Recognition of a Nocardia NUDIX protein by a minibinder

The surface covered by the binder on this NUDIX domain-containing protein from Nocardia was made largely of loops. One was rich in proline, another displayed a histidine beside a tryptophan, and the site also took in a tyrosine and a cluster of glutamates. All structures here were computed, so every effect on binding is a prediction rather than a measurement.

Target sequence: MATTAEGSNIIIHNSQDQILLFLRDEKPEIPCPGMWALLGGYREPGESPQQCVIREIKEEIGVVLDPETVTHHCTRERHWGLLEHTFKTRLDLDINTITLTEGQRLGWFSEADIASTTLGFEENEMLAEYFEQNRRQ

Starting binder sequence: PTEEQVQRAISIAKEYGFELIHRSPYYHPRRKKDFLVLVFQHKKQKKWLIWLGIDKAEPAAIDFFAAAPESEAPEIREINRRILEVFA

Predicted complex (target, then binder):
Amino acid sequence: MATTAEGSNIIIHNSQDQILLFLRDEKPEIPCPGMWALLGGYREPGESPQQCVIREIKEEIGVVLDPETVTHHCTRERHWGLLEHTFKTRLDLDINTITLTEGQRLGWFSEADIASTTLGFEENEMLAEYFEQNRRQ
Amino acid sequence: PTEEQVQRAISIAKEYGFELIHRSPYYHPRRKKDFLVLVFQHKKQKKWLIWLGIDKAEPAAIDFFAAAPESEAPEIREINRRILEVFA
């Protein structure tokens, strides 16, 4: 049986109803080159899924998320063999002051922007469901 | 990974219509790992891709991603399983 890799990503949702995404590098050695995607990464030994995403955000954009504000959104077993934990948090960031350590740049995406952009890792449908669920609360 | 293992993985992908279109070493700076990367493209459906990252130090723990429709999920899982066995 194939070994399931495990990782975490995060929906960072600002006060202007936008989600933080990053533009992936355009190199042939990585999946989804040149596509916008959620920030995240693979789980390291001994980490919880939440610890993983908090570490990845610190590494990628230098932001230390408050664990009390980072809550679980969903967990999916992706058809390519990834067990994927998606978290969510409400946070305003000034991305013009952030140094992105991997990828081309950060961007804020409204629900409409997401609907008109094919995202990496097949994230569109999950994010559409996130916005729908968020409206019902 | 051995060249024999790599050629076996290429042969498996080819059984399902996926042809090798890119092969290169890749150093992942955040993970501090050296990979051999293979990218495959389906012969008839050019938007269908398989990305395979083989850790040179620990090949049994390959990284696998596929861009293909959900309807192809059983086939994609089978390819993943067979390739994992090559490097186990």

The 88-residue binder laid H22, S24, Y26, V37 and W51, all on strands, against the target's P28 to P31. Its F64 and F65 met target W80, its second helix lay against target H79 and W80, and its loop residue R30 formed salt bridges with target E56, E59, E60 and E102. Each mutant was made from the working design, the best sequence up to that point, and compared with it.

With A13L introduced, the predicted verdict for binding was improvement. Neither residue, in the binder's first helix, kept contact with the target. Elsewhere, binder H22 and S24 settled against target E29, while binder A68 lost its backbone hydrogen bond to target H79. The larger leucine may have adjusted the binder's own packing, an indirect effect that the contacts could not establish. A13L was carried forward.

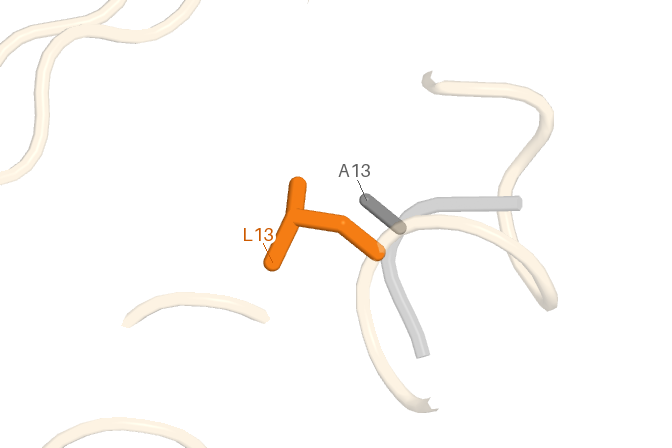
A13L is shown with the old side chain gray and the new one orange; target residues, blue in the close-ups, are too distant to appear here. Throughout, dashed lines are the polar contacts of just the one model drawn; the text goes by what most predictions agree on, which may be fewer bonds.

Against the working design, V37K was predicted to lose heavily on binding. Lysine, like valine at this second-strand position, lay against target E29, but it formed no salt bridge. Binder H22 lost its contact with target P28 and its hydrogen bond to E29, and binder S24 no longer rested on that glutamate. Although binder W51 gained contact with it, the long side chain apparently unsettled its neighbors. Valine was retained.

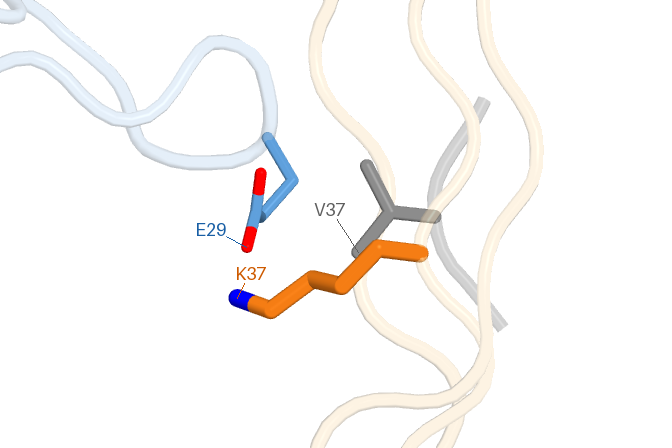
V37K is shown with target E29.

The computed binding call for A60S was no change. Neither alanine nor serine in this binder loop engaged the target consistently, so the added hydroxyl had no evident partner there. The substitution was not kept.

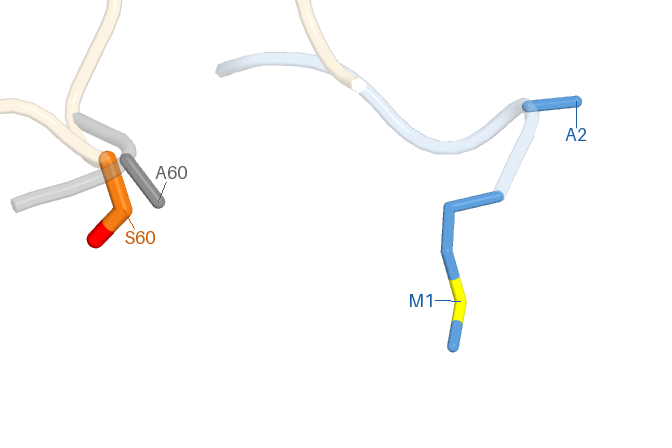
A60S is shown with target M1 and A2.

When A88I was introduced, modeled binding held steady. The binder's last residue made no lasting target contact in either form. The backbone hydrogen bond from binder A68 to target H79 returned without apparent benefit, and alanine stayed.

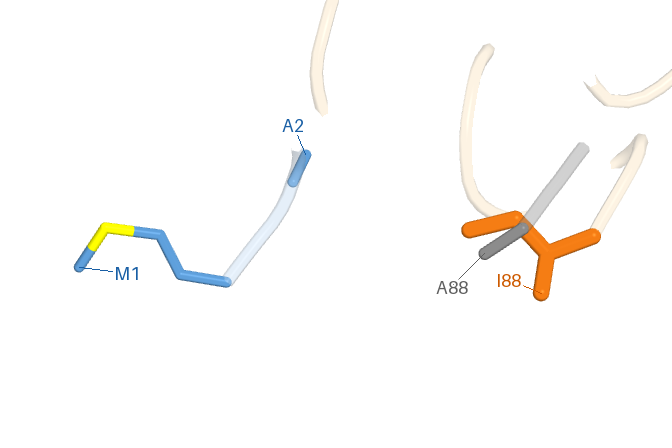
A88I is shown with target M1 and A2.

In the case of R31M, affinity was expected to stay put. The loop arginine had only grazed target Y42, and methionine found no regular partner. Hydrogen bonds appeared from binder Y26, D63 and A68 to target K27, Y42 and H79, respectively, while binder I76 left target W80. These shifts brought no net advantage, and the mutant was set aside.

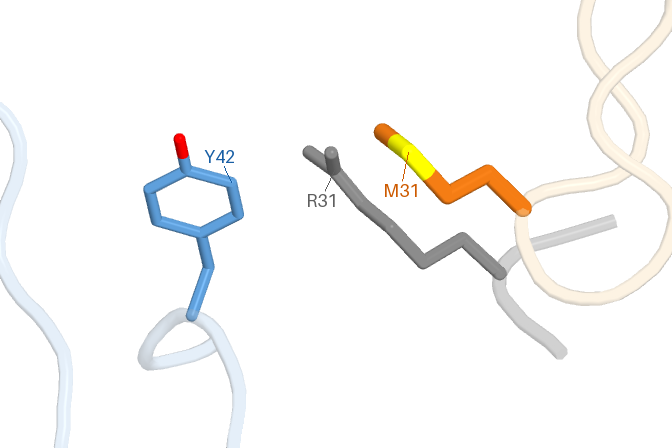
R31M is shown with target Y42.

With V37Y introduced, the predicted verdict was severe impairment of binding. Tyrosine still touched target E29, but that glutamate again lost its hydrogen bond with binder H22 and its close contact with binder S24. Since a neutral ring and a charged chain did similar damage, excess size or the loss of valine's strand-favoring branched shape seemed a likelier cause than charge. Valine remained.

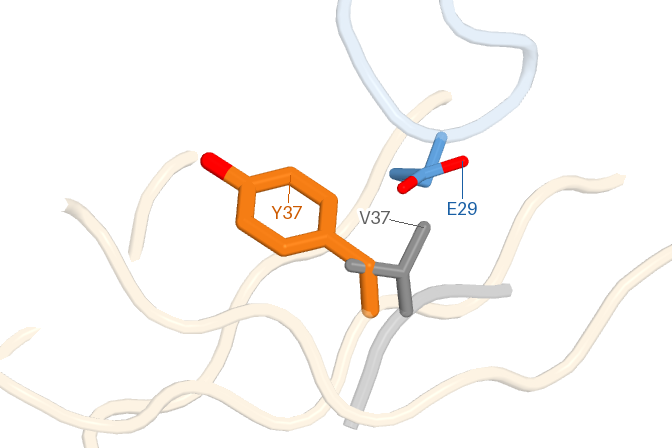
V37Y is shown with target E29.

Against the working design, D63E was predicted to win on binding. Both acids, on the binder's fourth strand, rested against target Y42. Glutamate carries the same charge one methylene farther out, which may have let it fit the ring better. The only new contact placed binder R30 near the like-charged target R55, which did not explain the gain. D63E joined A13L in the working design.

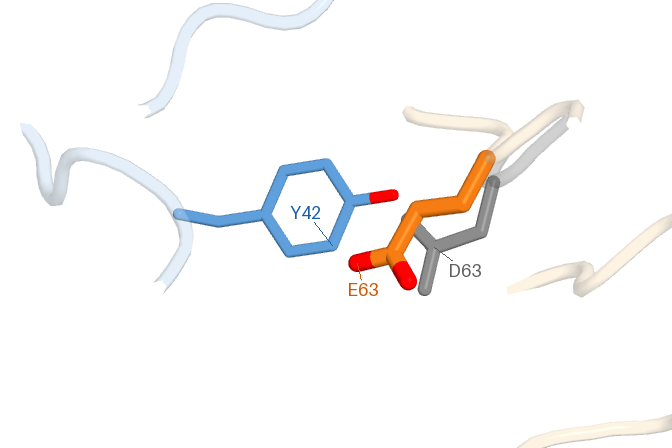
D63E is shown with target Y42.

The computed binding call for E63L was a loss. Leucine preserved the contact with target Y42, but binder H28 lost a hydrogen bond to target E102, and binder R30 left both target R55 and its salt bridge with target E59. A hydrophobic contact with the ring seemed insufficient, and a carboxylate of suitable reach may have helped to position the binder's arginine loop. Glutamate was kept.

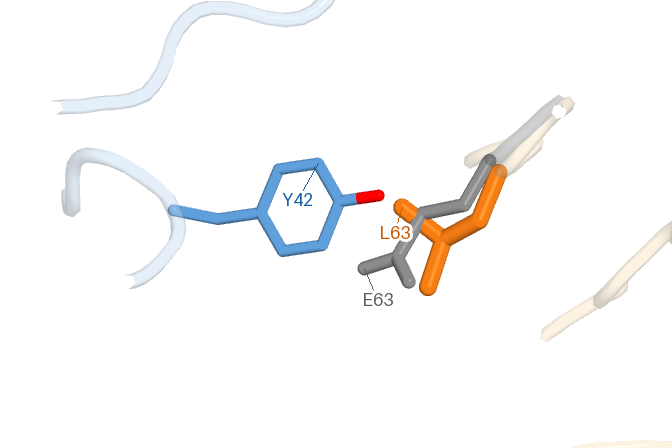
E63L is shown with target Y42.

When F64E was introduced, modeled binding declined sharply. Phenylalanine on the fourth strand had lain against target W80, whereas glutamate scarcely reached it. The effects spread, as binder H22 and H28 lost hydrogen bonds to target E29 and E102, and binder Y26 lost its packing with target K27. A charged group was probably a poor replacement for a broad aromatic face beside the indole ring. The mutant was dropped.

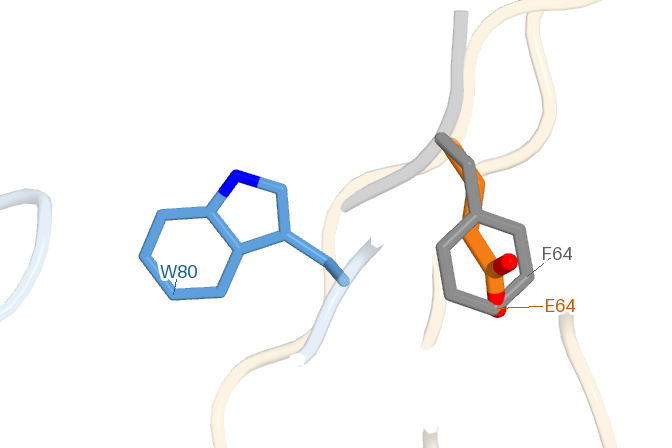
F64E is shown with target W80.

In the case of A66Q, affinity was expected to decrease greatly. Alanine, also on the fourth strand, had lightly brushed target H79 and W80, while glutamine made only a glancing contact with target E122. Binder F65 parted from target C32, and binder A73 from target H79. The site apparently had little room for a longer, polar side chain, and alanine was retained.

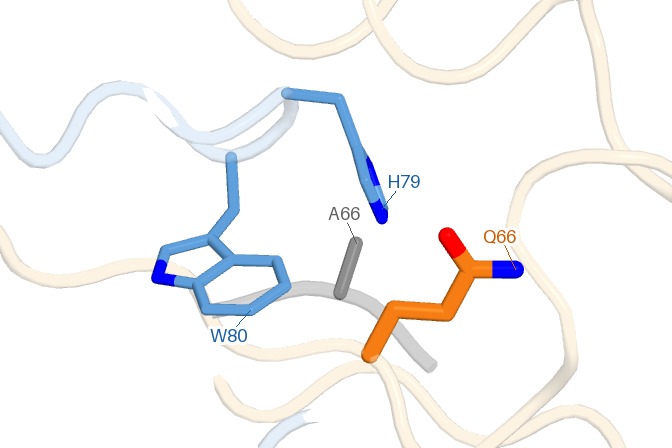
A66Q is shown with target H79 and W80.

With N80R introduced, the predicted verdict for binding was improvement. Asparagine in the binder's second helix had made a hydrogen bond to the backbone of target W80. Arginine kept that bond, also bonded to the backbone of target T3, and lay against target G81, although binder A73 lost touch with target H79. Its length and multiple hydrogen-bond donors probably allowed it to bridge separate segments of the target. N80R was carried forward with A13L and D63E.

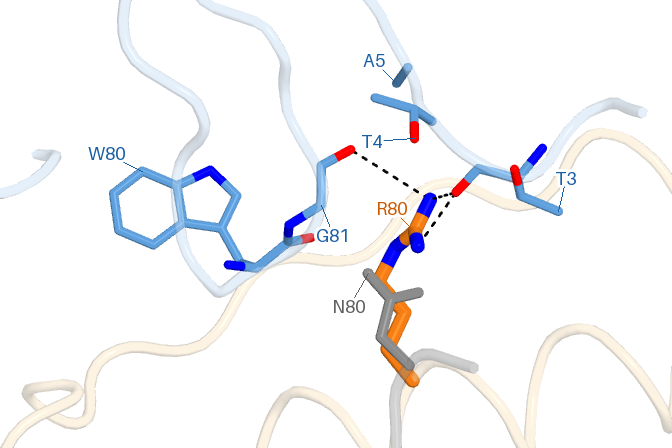
N80R is shown with target T3, T4, A5, W80 and G81.

Against the working design, K56D was predicted to tie on binding. This loop position stayed clear of the target with either charge. Target E102 gained close packing with binder R30 and lost its hydrogen bond with binder H28, with no evident net effect. Lysine stayed.

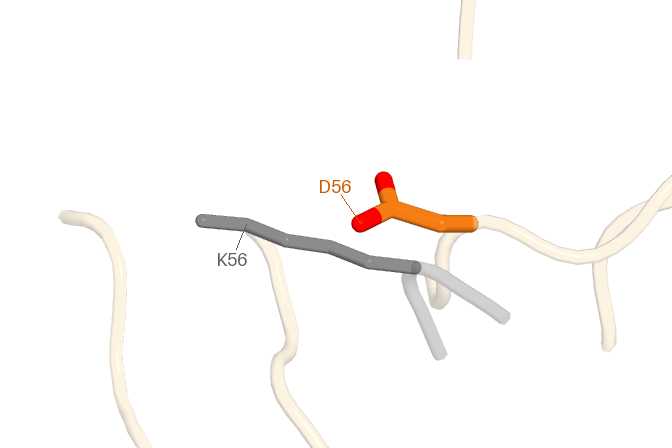
K56D is shown with no target residue near enough to draw.

The computed binding call for I76R was a large loss. Isoleucine in the second helix had sat against target H79, which arginine hardly contacted. The histidine also lost its hydrogen bond with the backbone of binder A68 and its contact with binder E70. A compact hydrophobic side chain seemed to help seat this ring, and isoleucine was kept.

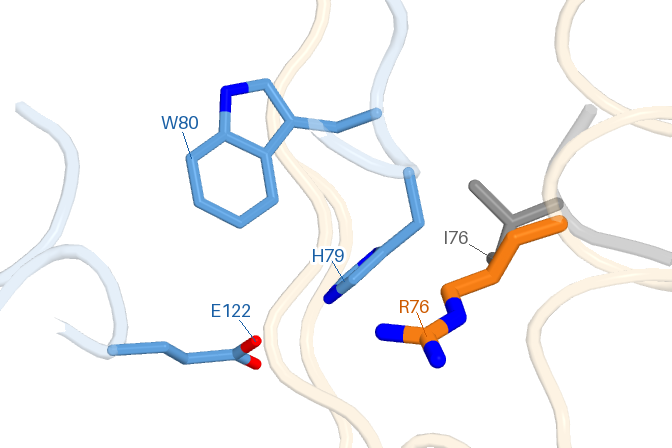
I76R is shown with target H79, W80 and E122.

When H28L was introduced, modeled binding held steady. Histidine on the first strand had formed a hydrogen bond to target E102, and leucine offered no lasting contact in its place. That bond therefore appeared dispensable, perhaps because binder R30 also engaged the same glutamate. The substitution was not adopted.

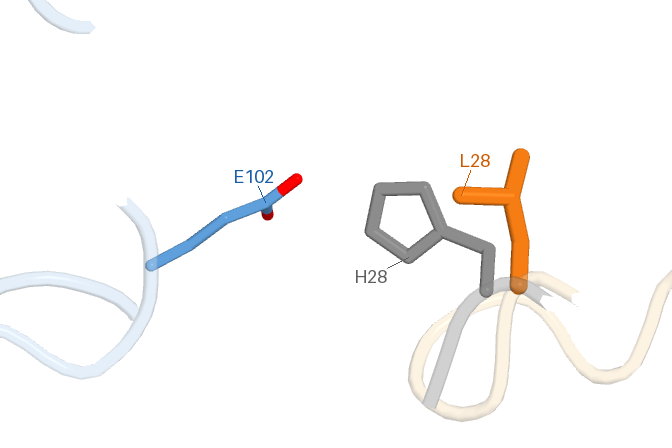
H28L is shown with target E102.

In the case of S24A, affinity was expected to stay where it was. Alanine on the first strand touched target E29 just as serine had, suggesting that a small side chain sufficed without the hydroxyl. The working design kept serine.

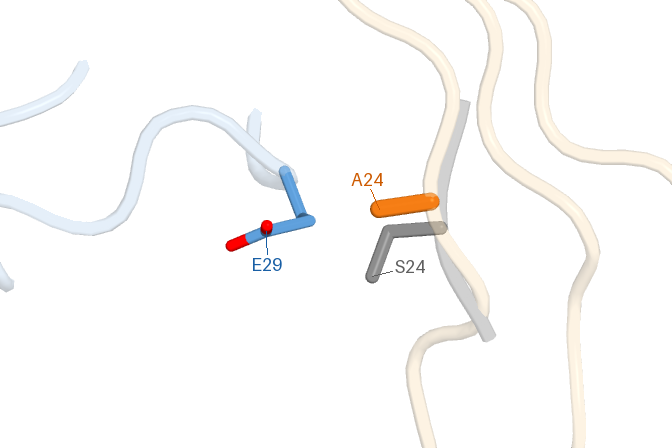
S24A is shown with target E29.

With R31E introduced, the predicted verdict for binding was no change. Glutamate leaned on target Y42 as arginine had, while target E102 traded its hydrogen bond with binder H28 for packing with binder R30. Taken with the methionine mutant, this suggested that charge mattered little at binder position 31. Arginine remained.

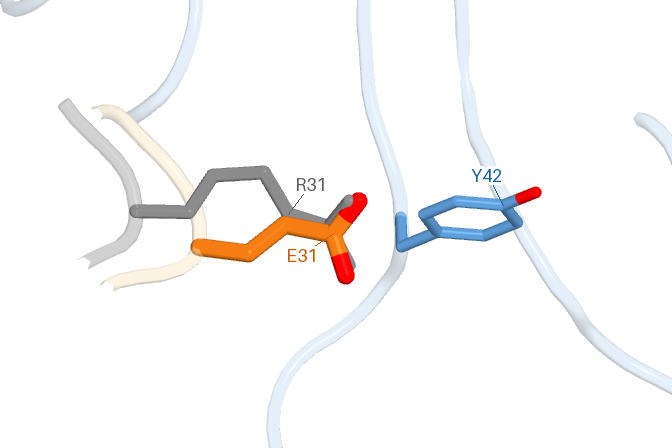
R31E is shown with target Y42.

Against the working design, I62L came out as a predicted tie on binding. Neither isomer at this loop position held a contact with the target, and the rest of the interface was unaltered. Isoleucine was left in place.

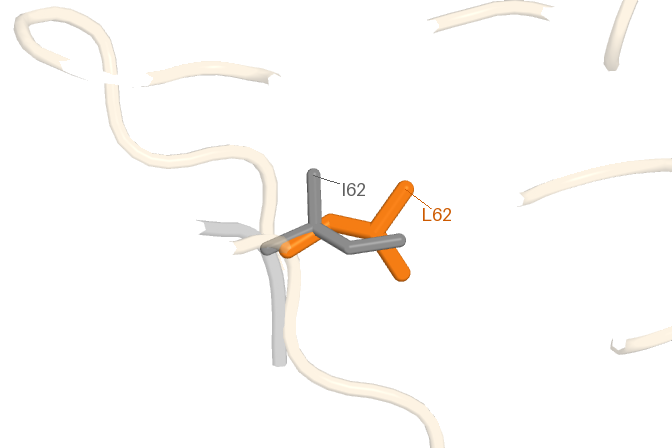
I62L is shown with no target residue near enough to draw.

The computed binding call for P69E was a loss. The loop proline had skimmed target H79 and E122, while glutamate held on to neither. Target H79 gained contact with binder A73 but lost its bond to the binder's A68 backbone and its contact with binder E70. Proline's rigidity may have shaped the loop, and repulsion from target E122 may also have counted against an acid. Proline was retained.

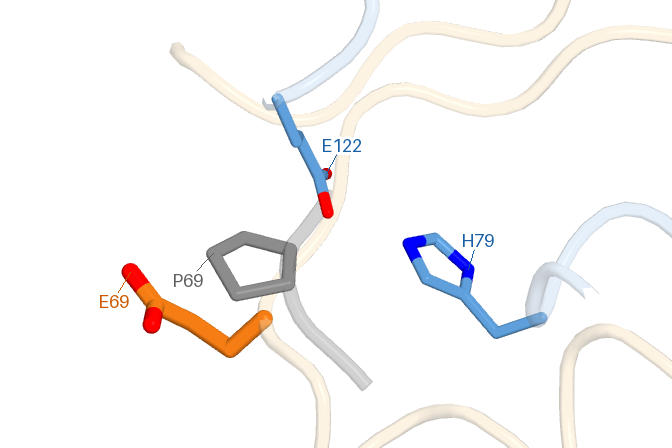
P69E is shown with target H79 and E122.

The best design overall was A13L+D63E+N80R. It was predicted to bind far better than the starting design, and its interface was modeled with confidence.

Final binder sequence: PTEEQVQRAISILKEYGFELIHRSPYYHPRRKKDFLVLVFQHKKQKKWLIWLGIDKAEPAAIEFFAAAPESEAPEIREIRRRILEVFA

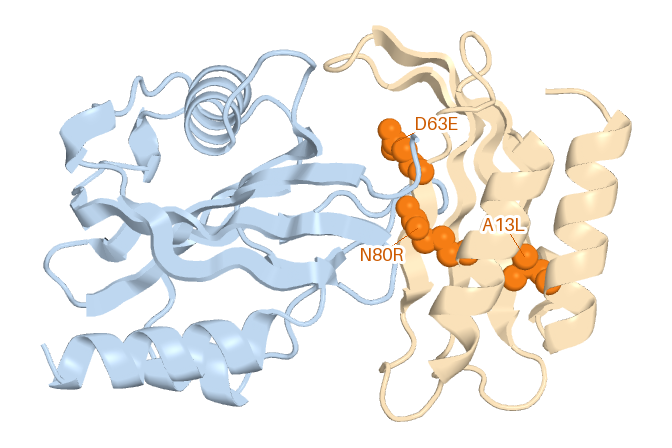
The whole final complex is shown with the target pale blue, the binder pale orange and the side chains of A13L+D63E+N80R as orange spheres.

The predictions favored a binder that fitted closely around target H79 and W80. That meant an aromatic residue at binder position 64, a small one at 66, proline at 69 and a compact hydrophobic one at 76, with arginine at 80 reaching the target backbone. Beside target E29 they favored valine at binder position 37, and beside target Y42 they preferred glutamate at 63 to either aspartate or leucine. Leucine at 13 helped from outside the interface. Binder Y26, W51 and F65 on the proline-rich loop, H22 at its edge and R30 in the glutamate cluster also carried the modeled interface, although no substitution tested them.

The changes tried at binder positions 24, 28, 31, 56, 60, 62 and 88 made little predicted difference. The choices to avoid, by these predictions, were long or bulky side chains at 37 and 66, a charge in place of the nonpolar residues at 64, 69 and 76, and removal of the acid at 63.